# Interface mutations in a nanobody against a Bacilli helix-turn-helix protein

The starting design is a nanobody modelled against a helix-turn-helix domain-containing protein from Bacilli.

Target sequence: MNILSEEFQQQLVDSVADQVSKTFSVMSDKAKKRYLRYSKEAPSYCCVSQGTFNTWVVEYQIPVSIIGGVKIVDTNDLDQFISKHKI

Starting nanobody: DVQLVESGGGLVQPGGSLRLSCAYSGSIDNPDFVDWYRQAPGKERELVAGIGRGDAGEADSTNYADSVKGRFTISRDSAKNTVYLQMNSLKPEDTAVYYCNALKLIRGYLKAYWGQGTQVTVSS

This is the structural model for those sequences.
């Protein structure tokens, strides 16, 4: 008959709680943003270089908003663009 | 009515250097991006380097093709309305026509403007 100590059981619970907390923190950091900076963020969202992203924006007329000198792209527009190019 | 003028191309030996210039004017004042492309005979046009104007209060950003990283440097002189491509350690495979491409955001859409190109030839 194997008997686990109360201290070992508590250490296991604490370890599991710590792992769950770290997992939630990682998942929270990866929460989808609705609006992205045109530079770096939007190309990264689409998994392409800045140069490739610029080509897409020009060729497919992806809308870009400018607010106070900041360029913003709506991820809904990016998702629609990608969806239209499924094979 | 010329809006983009490339210059600085020519013939150079392997290991040499050239500096390309892209002067922009007219309706493409203060472009959002200026990119250098190149096209060798029988090959597709490829992006070489790009410089993007930072959002308000932010520095410009640069990007390079893997094939030129560490050898080429793109820079902007806004006072002269000119973007430079400094090309060092040139190789025969860098031989191509180099094109300047200016991108300007107009009414929510990015519009592209192209120069006529400048020939770069690297041969011994």
């Amino acid at each position: 008959m194997n008997i686990l100590s109360e201290e070992f059981q508590q250490q296991l619970v604490d370890s599991v709680a710590d792992q769950v907390s770290k997992t939630f923190s990682v998942m929270s950091d990866k929460a989808k943003k609705r609006y992205l900076r045109y530079s770096k963020e939007a190309p990264s969202y689409c998994c392409v270089s800045q140069g490739t992203f610029n080509t897409w924006v020009v060729e497919y007329q992806i809308p870009v908003s400018i607010i106070g000198g900041v360029k913003i792209v709506d991820t809904n527009d990016l998702d629609q663009f990608i969806s239209k190019h499924k094979i | 009515d010329v809006q983009l003028v490339e210059s600085g191309g020519g013939l150079v030996q392997p290991g040499g250097s050239l500096r390309l210039s892209c002067a922009y004017s007219g309706s493409i004042d203060n472009p959002d991006f200026v990119d250098w492309y190149r096209q060798a005979p029988g090959k597709e046009r490829e992006l070489v380097a790009g410089i993007g104007r930072g959002d308000a209060g932010e520095a410009d950003s640069t990007n390079y093709a893997d094939s030129v990283k560490g050898r080429f440097t793109i820079s902007r002189d806004s006072a002269k309305n000119t973007v430079y491509l400094q090309m060092n350690s040139l190789k025969p495979e860098d031989t191509a026509v180099y094109y300047c491409n200016a991108l300007k955001l107009i009414r929510g859409y990015l519009k592209a403007y192209w120069g006529q190109g400048t020939q770069v030839t690297v041969s011994s």

Residues are numbered sequentially along each chain, not by an antibody scheme. All structures and outcomes here are computed predictions, not laboratory measurements.

In CDR1, Phe33 rests against target Tyr38, Gln50 and Asn54. In CDR2, Asp55 and Glu58 pair with basic target side chains, while Arg53 and Ala56 form hydrogen bonds involving the backbone. CDR3 lies across target Val57, Val58 and the stretch from Gln61 to Ile66. Each design mutates the running best, initially this nanobody.

## Serine in place of Asp32

Asp32, in CDR1, only grazes target Lys71. The serine variant is predicted to be the weaker binder. It has no reliable modelled placement, so contacts cannot explain the decline, though losing a negative charge near lysine may contribute.

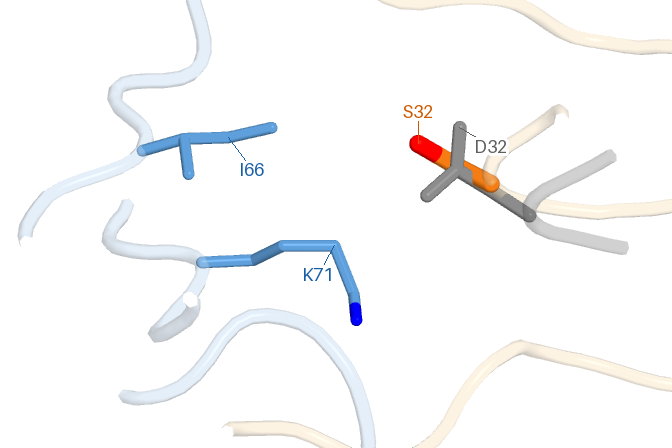
Serine in place of Asp32 near target Ile66 and Lys71, with the old side chain gray, the new one orange and target residues blue. Only one of the repeated predictions is pictured each time, with dashes for its possible hydrogen bonds; the description keeps to bonds found in a majority of the models.

## Arginine in place of Tyr109, phenylalanine in place of Leu110

In CDR3, Tyr109 lies against target Gln61, Ile62 and Pro63, and Leu110 against target Asn54, Val57 and Val58. The predicted outcome for binding is a decline. The complex is too uncertain to interpret. Added charge or bulk may suit this largely nonpolar surface poorly, but the mutations are not separated.

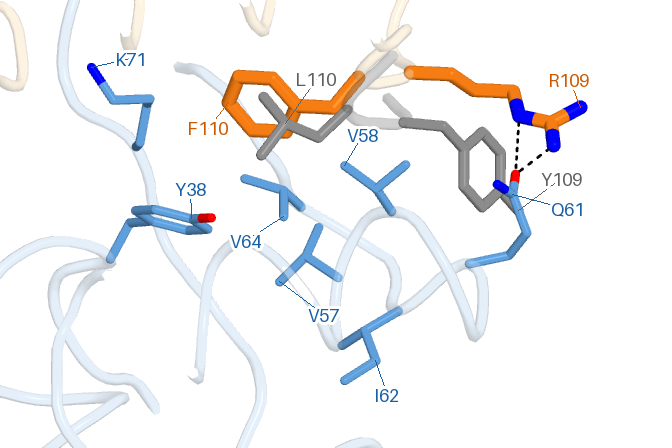
Arginine in place of Tyr109 and phenylalanine in place of Leu110, with target residues including Val57, Val58, Gln61 and Ile62.

## Glutamate in place of Asp35, phenylalanine in place of Tyr109

Asp35, in CDR1, scarcely reaches target Asn54, while Tyr109 covers target Gln61 to Pro63. Under these mutations, predicted affinity moves upward, and both are carried forward. Glu35 hydrogen-bonds to target Asn54, plausibly because it is one carbon longer. Phe109 keeps the tyrosine's contacts, suggesting that the hydroxyl is dispensable. Either mutation could supply the gain.

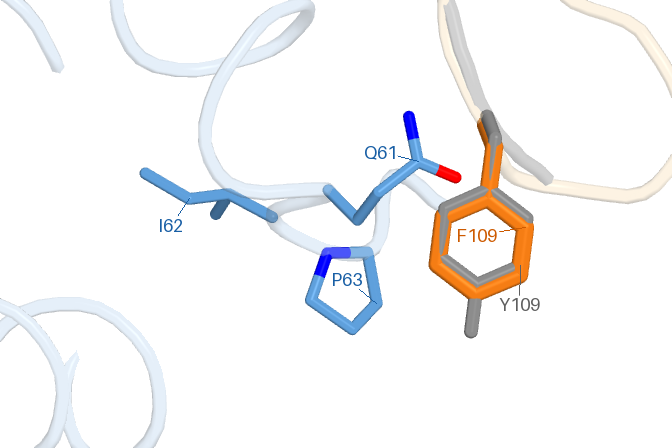
Phenylalanine in place of Tyr109 beside target Gln61, Ile62 and Pro63.

## Aspartate in place of Glu35, serine in place of both Asp55 and Ala56

Glu35 bonds to target Asn54. Asp55 forms salt bridges with target Arg37 and Lys71, touches Val70 and bonds to the Lys71 backbone. Ala56 rests on target Gly69, with a hydrogen bond between their backbones. Computed affinity falls far below that of the running best. No dependable pose emerges. Removing the Asp55 charge is a plausible cause, although shortening residue 35 may also matter.

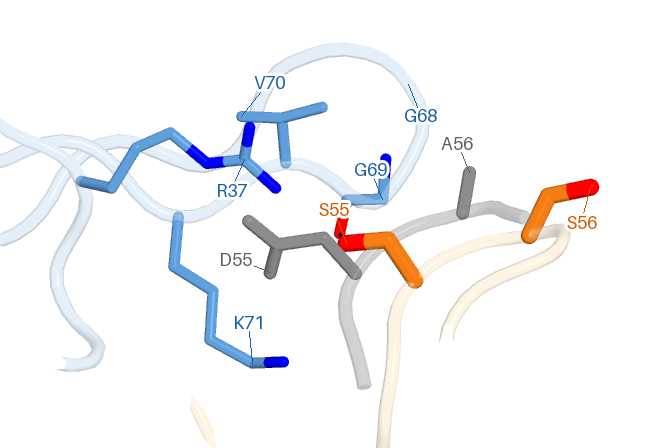
Serine in place of Asp55 and Ala56, near target Arg37, Gly69, Val70 and Lys71.

## Tyrosine in place of Lys111

Lys111, in CDR3, has no persistent contact with the target. All told, the tyrosine variant is predicted to bind more strongly, and it becomes the running best. Tyr111 only brushes target Gln61, which hardly explains the improvement.

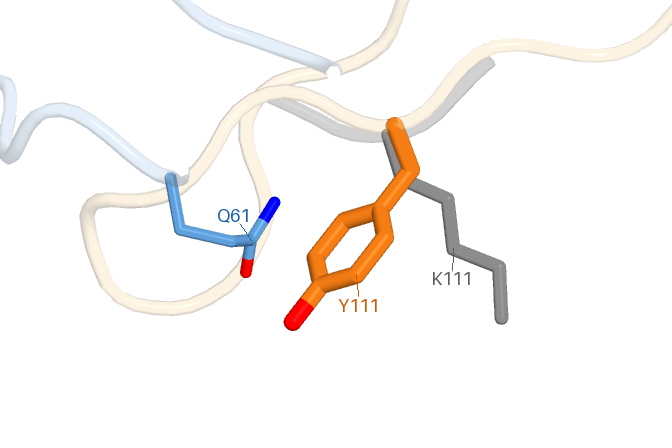
Tyrosine in place of Lys111 near target Gln61.

## Phenylalanine in place of Glu58, valine in place of Gly108

Glu58 forms a salt bridge with target Arg37, and the backbone of Gly108 in CDR3 bonds to that of target Val64. This variant is predicted to be a much weaker binder. Val108 retains the bond and adds contact with target Pro63, and binder Asp32 now pairs with target Lys71. Phe58 lies against the arginine but cannot balance its charge, making it the likelier liability.

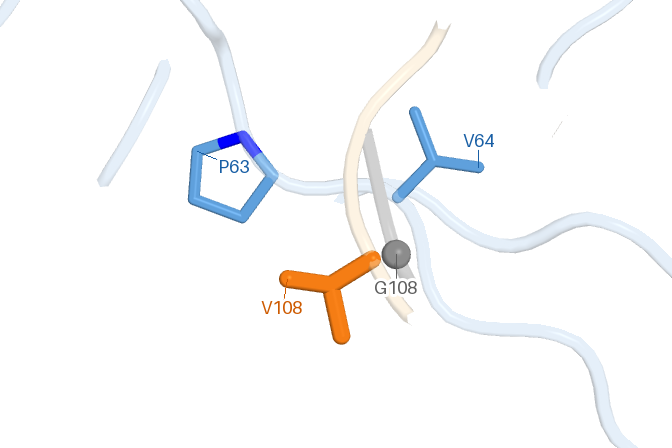
Valine in place of Gly108 beside target Pro63 and Val64.

## Tryptophan in place of Leu105, arginine in place of Gly108

Leu105, in CDR3, nestles against target Val64, Ile66 and Lys71, while Gly108 bonds to the target backbone. The modelled outcome is a large decline in binding. Trp105 additionally reaches target Tyr38 and Val57, but Arg108 loses steady contact. Binder Arg53 and Ala56 also lose their bonds to target Lys71 and Gly69. The added bulk may displace both loops, so broader contact at one position need not help.

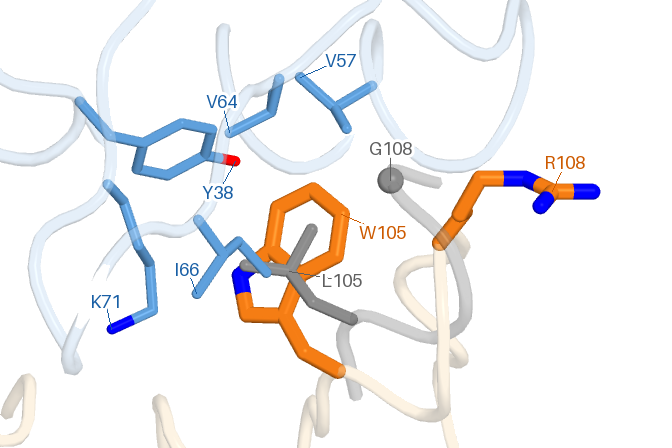
Tryptophan in place of Leu105 and arginine in place of Gly108, with target Tyr38, Val57, Val64, Ile66 and Lys71.

## Isoleucine in place of Gly108, alanine in place of Leu110

Gly108 bonds to target Val64, and Leu110 covers target Val57 and Val58. With these mutations, predicted affinity drops steeply. Ile108 loses the bond and just skims target Gln61. Ala110 still meets both valines and gains a backbone hydrogen bond to that glutamine. Binder Leu105 leaves target Val64 and Ile66 for Tyr38, suggesting that CDR3 slips, though either mutation could be responsible.

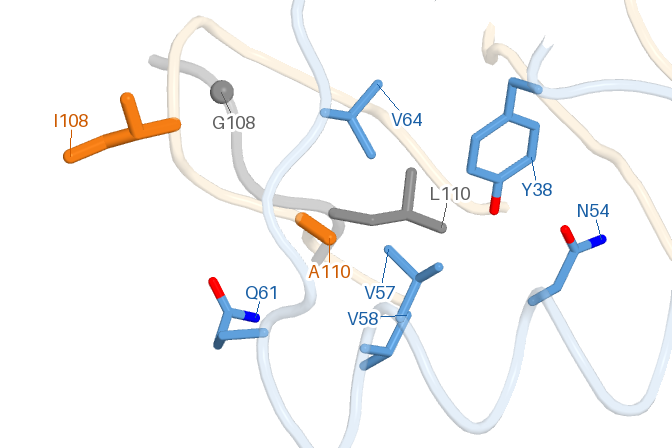
Isoleucine in place of Gly108 and alanine in place of Leu110, with target residues including Val57, Val58, Gln61 and Val64.

## Serine in place of Ala56

Ala56 sits on target Gly69 and bonds to its backbone. Computed affinity shows no clear departure from the running best, and alanine stays. Ser56 preserves both interactions, as expected when a small side chain leaves the backbone undisturbed. The earlier decline involving Ser56 therefore probably arose at position 35 or 55.

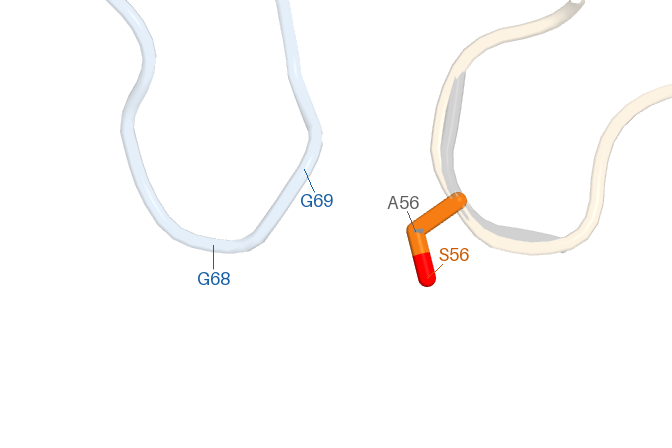
Serine in place of Ala56 beside target Gly68 and Gly69.

## Glutamine in place of Arg53, phenylalanine in place of Glu58, valine in place of Gly108

Arg53 makes a backbone hydrogen bond to target Lys71, Glu58 pairs with target Arg37, and Gly108 bonds to target Val64. Overall, the variant is predicted to bind far more weakly. Val108 keeps its bond, but Phe58 again trades a salt bridge for packing. Gln53 hardly meets target Lys71, which gains a salt bridge with binder Asp32 but loses its backbone bond to Asp55 and its contact with Leu105. Losing Glu58 may unsettle this region.

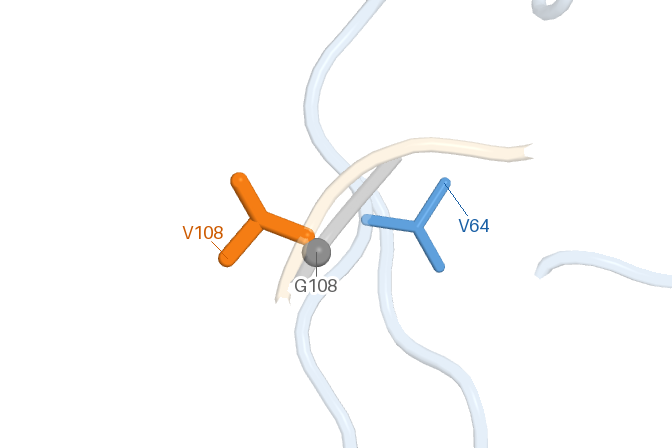
Valine in place of Gly108 beside target Val64.

## Methionine in place of Asp32, glutamine in place of Arg53, valine in place of Gly108

Asp32 grazes target Lys71, Arg53 bonds to it, and Gly108 bonds to target Val64. This variant is predicted to be the stronger binder, and all three mutations are carried forward. Met32 lies against target Tyr38 and Lys71, Gln53 keeps the backbone bond, and Val108 keeps its own while meeting target Pro63. Binder Glu58 gains a salt bridge with target Lys40, although Leu105 and Ala112 lose contact with target Lys71 and Val58, respectively.

Added nonpolar packing may explain the gain, but no mutation is isolated. Because Gln53 and Val108 are tolerated here, Phe58 is the probable cause of the earlier declines that included it.

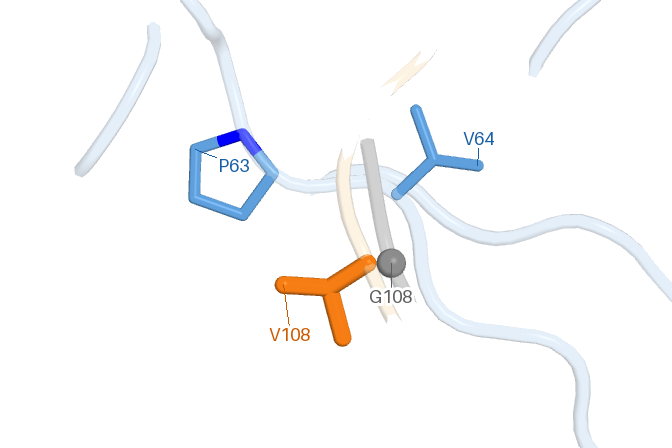
Valine in place of Gly108 beside target Pro63 and Val64.

## Methionine in place of Phe33, threonine in place of Leu105

Phe33 rests on target Tyr38, Gln50 and Asn54, and Leu105 on target Val64 and Ile66. The predicted result is a large decline in binding. The binder's position becomes uncertain. Both mutations reduce nonpolar surface, and either might loosen the fit.

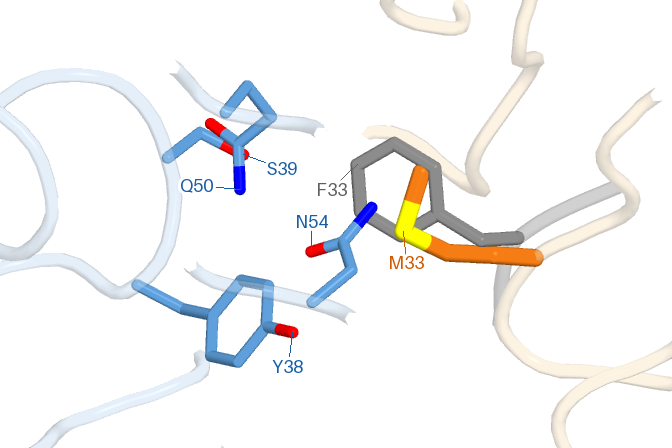
Methionine in place of Phe33 near target Tyr38, Gln50 and Asn54.

## Aspartate in place of Phe33

Phe33 presents its ring to target Tyr38, Gln50 and Asn54. With aspartate, predicted affinity moves sharply downward. No trustworthy arrangement is found, but a short, charged side chain presumably cannot replace the ring's packing.

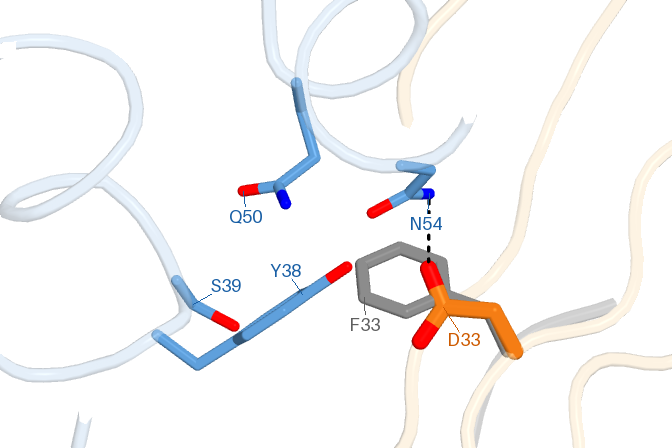
Aspartate in place of Phe33 near target Tyr38, Gln50 and Asn54.

## Tyrosine in place of Phe33, leucine in place of Val108, tyrosine in place of Leu110

Phe33 occupies the site beside target Tyr38, Val108 meets target Pro63 and Val64, and Leu110 covers target Val57 and Val58. Computed affinity lies well below that of the running best. The pose is unresolved. Each replacement is larger, so crowding is possible, but no single mutation can be blamed.

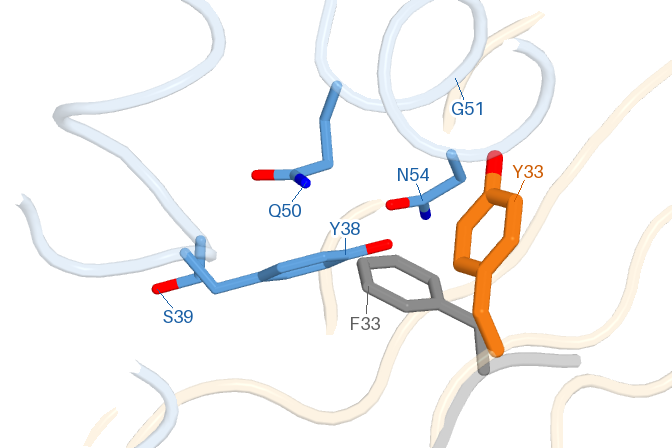
Tyrosine in place of Phe33 near target Tyr38, Gln50, Gly51 and Asn54.

## Glutamate in place of Phe33

Phe33 spans target Tyr38, Gln50 and Asn54. On balance, the glutamate variant is predicted to bind more weakly. Glu33 retains contact with target Tyr38 and Asn54 but not Gln50. Binder Leu47 now meets target Gly51, while Glu58 loses its bridge to target Lys40. Glutamate's extra length may replace some ring packing, which would explain a milder decline than with aspartate.

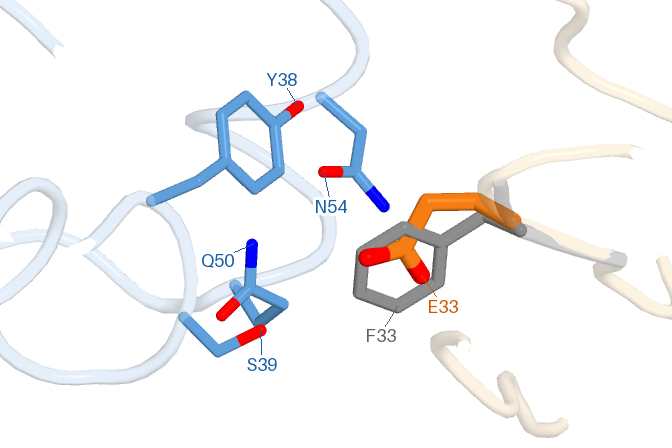
Glutamate in place of Phe33 near target Tyr38, Gln50 and Asn54.

## Glycine in place of Leu105

Leu105 sits against target Val64 and Ile66. The glycine variant is predicted to be by far the weaker binder. Gly105 makes no lasting contact, binder Leu110 shifts from target Val58 toward Tyr38, and Glu58 loses target Lys40. Removing the side chain probably leaves a gap and frees CDR3 to move.

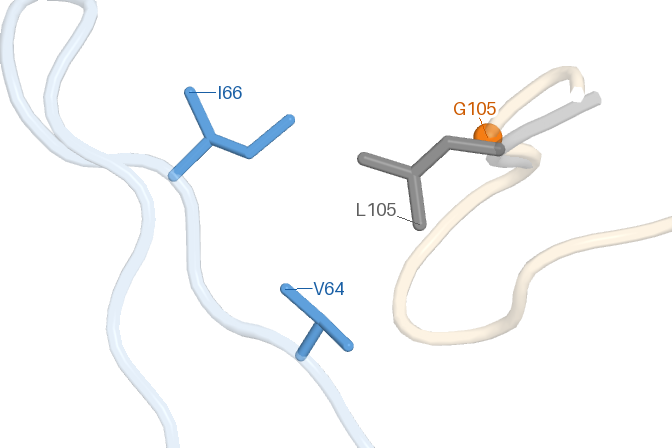
Glycine in place of Leu105 near target Val64 and Ile66.

## The final design

The best design overall differs from the start by Met32, Glu35, Gln53, Val108, Phe109 and Tyr111. It is predicted to bind far more strongly, and its interface is modelled with confidence.

Final nanobody: DVQLVESGGGLVQPGGSLRLSCAYSGSIDNPMFVEWYRQAPGKERELVAGIGQGDAGEADSTNYADSVKGRFTISRDSAKNTVYLQMNSLKPEDTAVYYCNALKLIRVFLYAYWGQGTQVTVSS

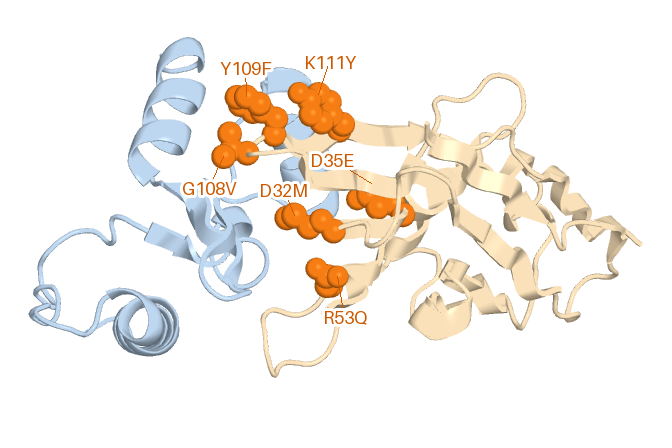
The whole final complex, with the target pale blue, the binder pale orange and side chains that differ from the start as orange spheres.

## What the target favors

The predictions favor nonpolar side chains of fitting size: Phe33 against target Tyr38, Gln50 and Asn54, Leu105 against target Val64 and Ile66, and Leu110 over target Val57 and Val58. They also favor acidic Asp55 and Glu58 facing target Arg37, Lys40 and Lys71. Backbone bonds to target Gly69 and Val64 persist with alanine or serine at 56 and glycine or valine at 108.

Tyr111 helps on its own in the predictions, for unclear reasons. Met32, Glu35, Gln53, Val108 and Phe109 are supported only in combination.

The predictions disfavor serine at 32, an acid at 33 and glycine at 105. Evidence from combined mutations also argues against removing the charge at 55 or 58, exceeding valine's size at 108, and changing the size of Leu105 or Leu110.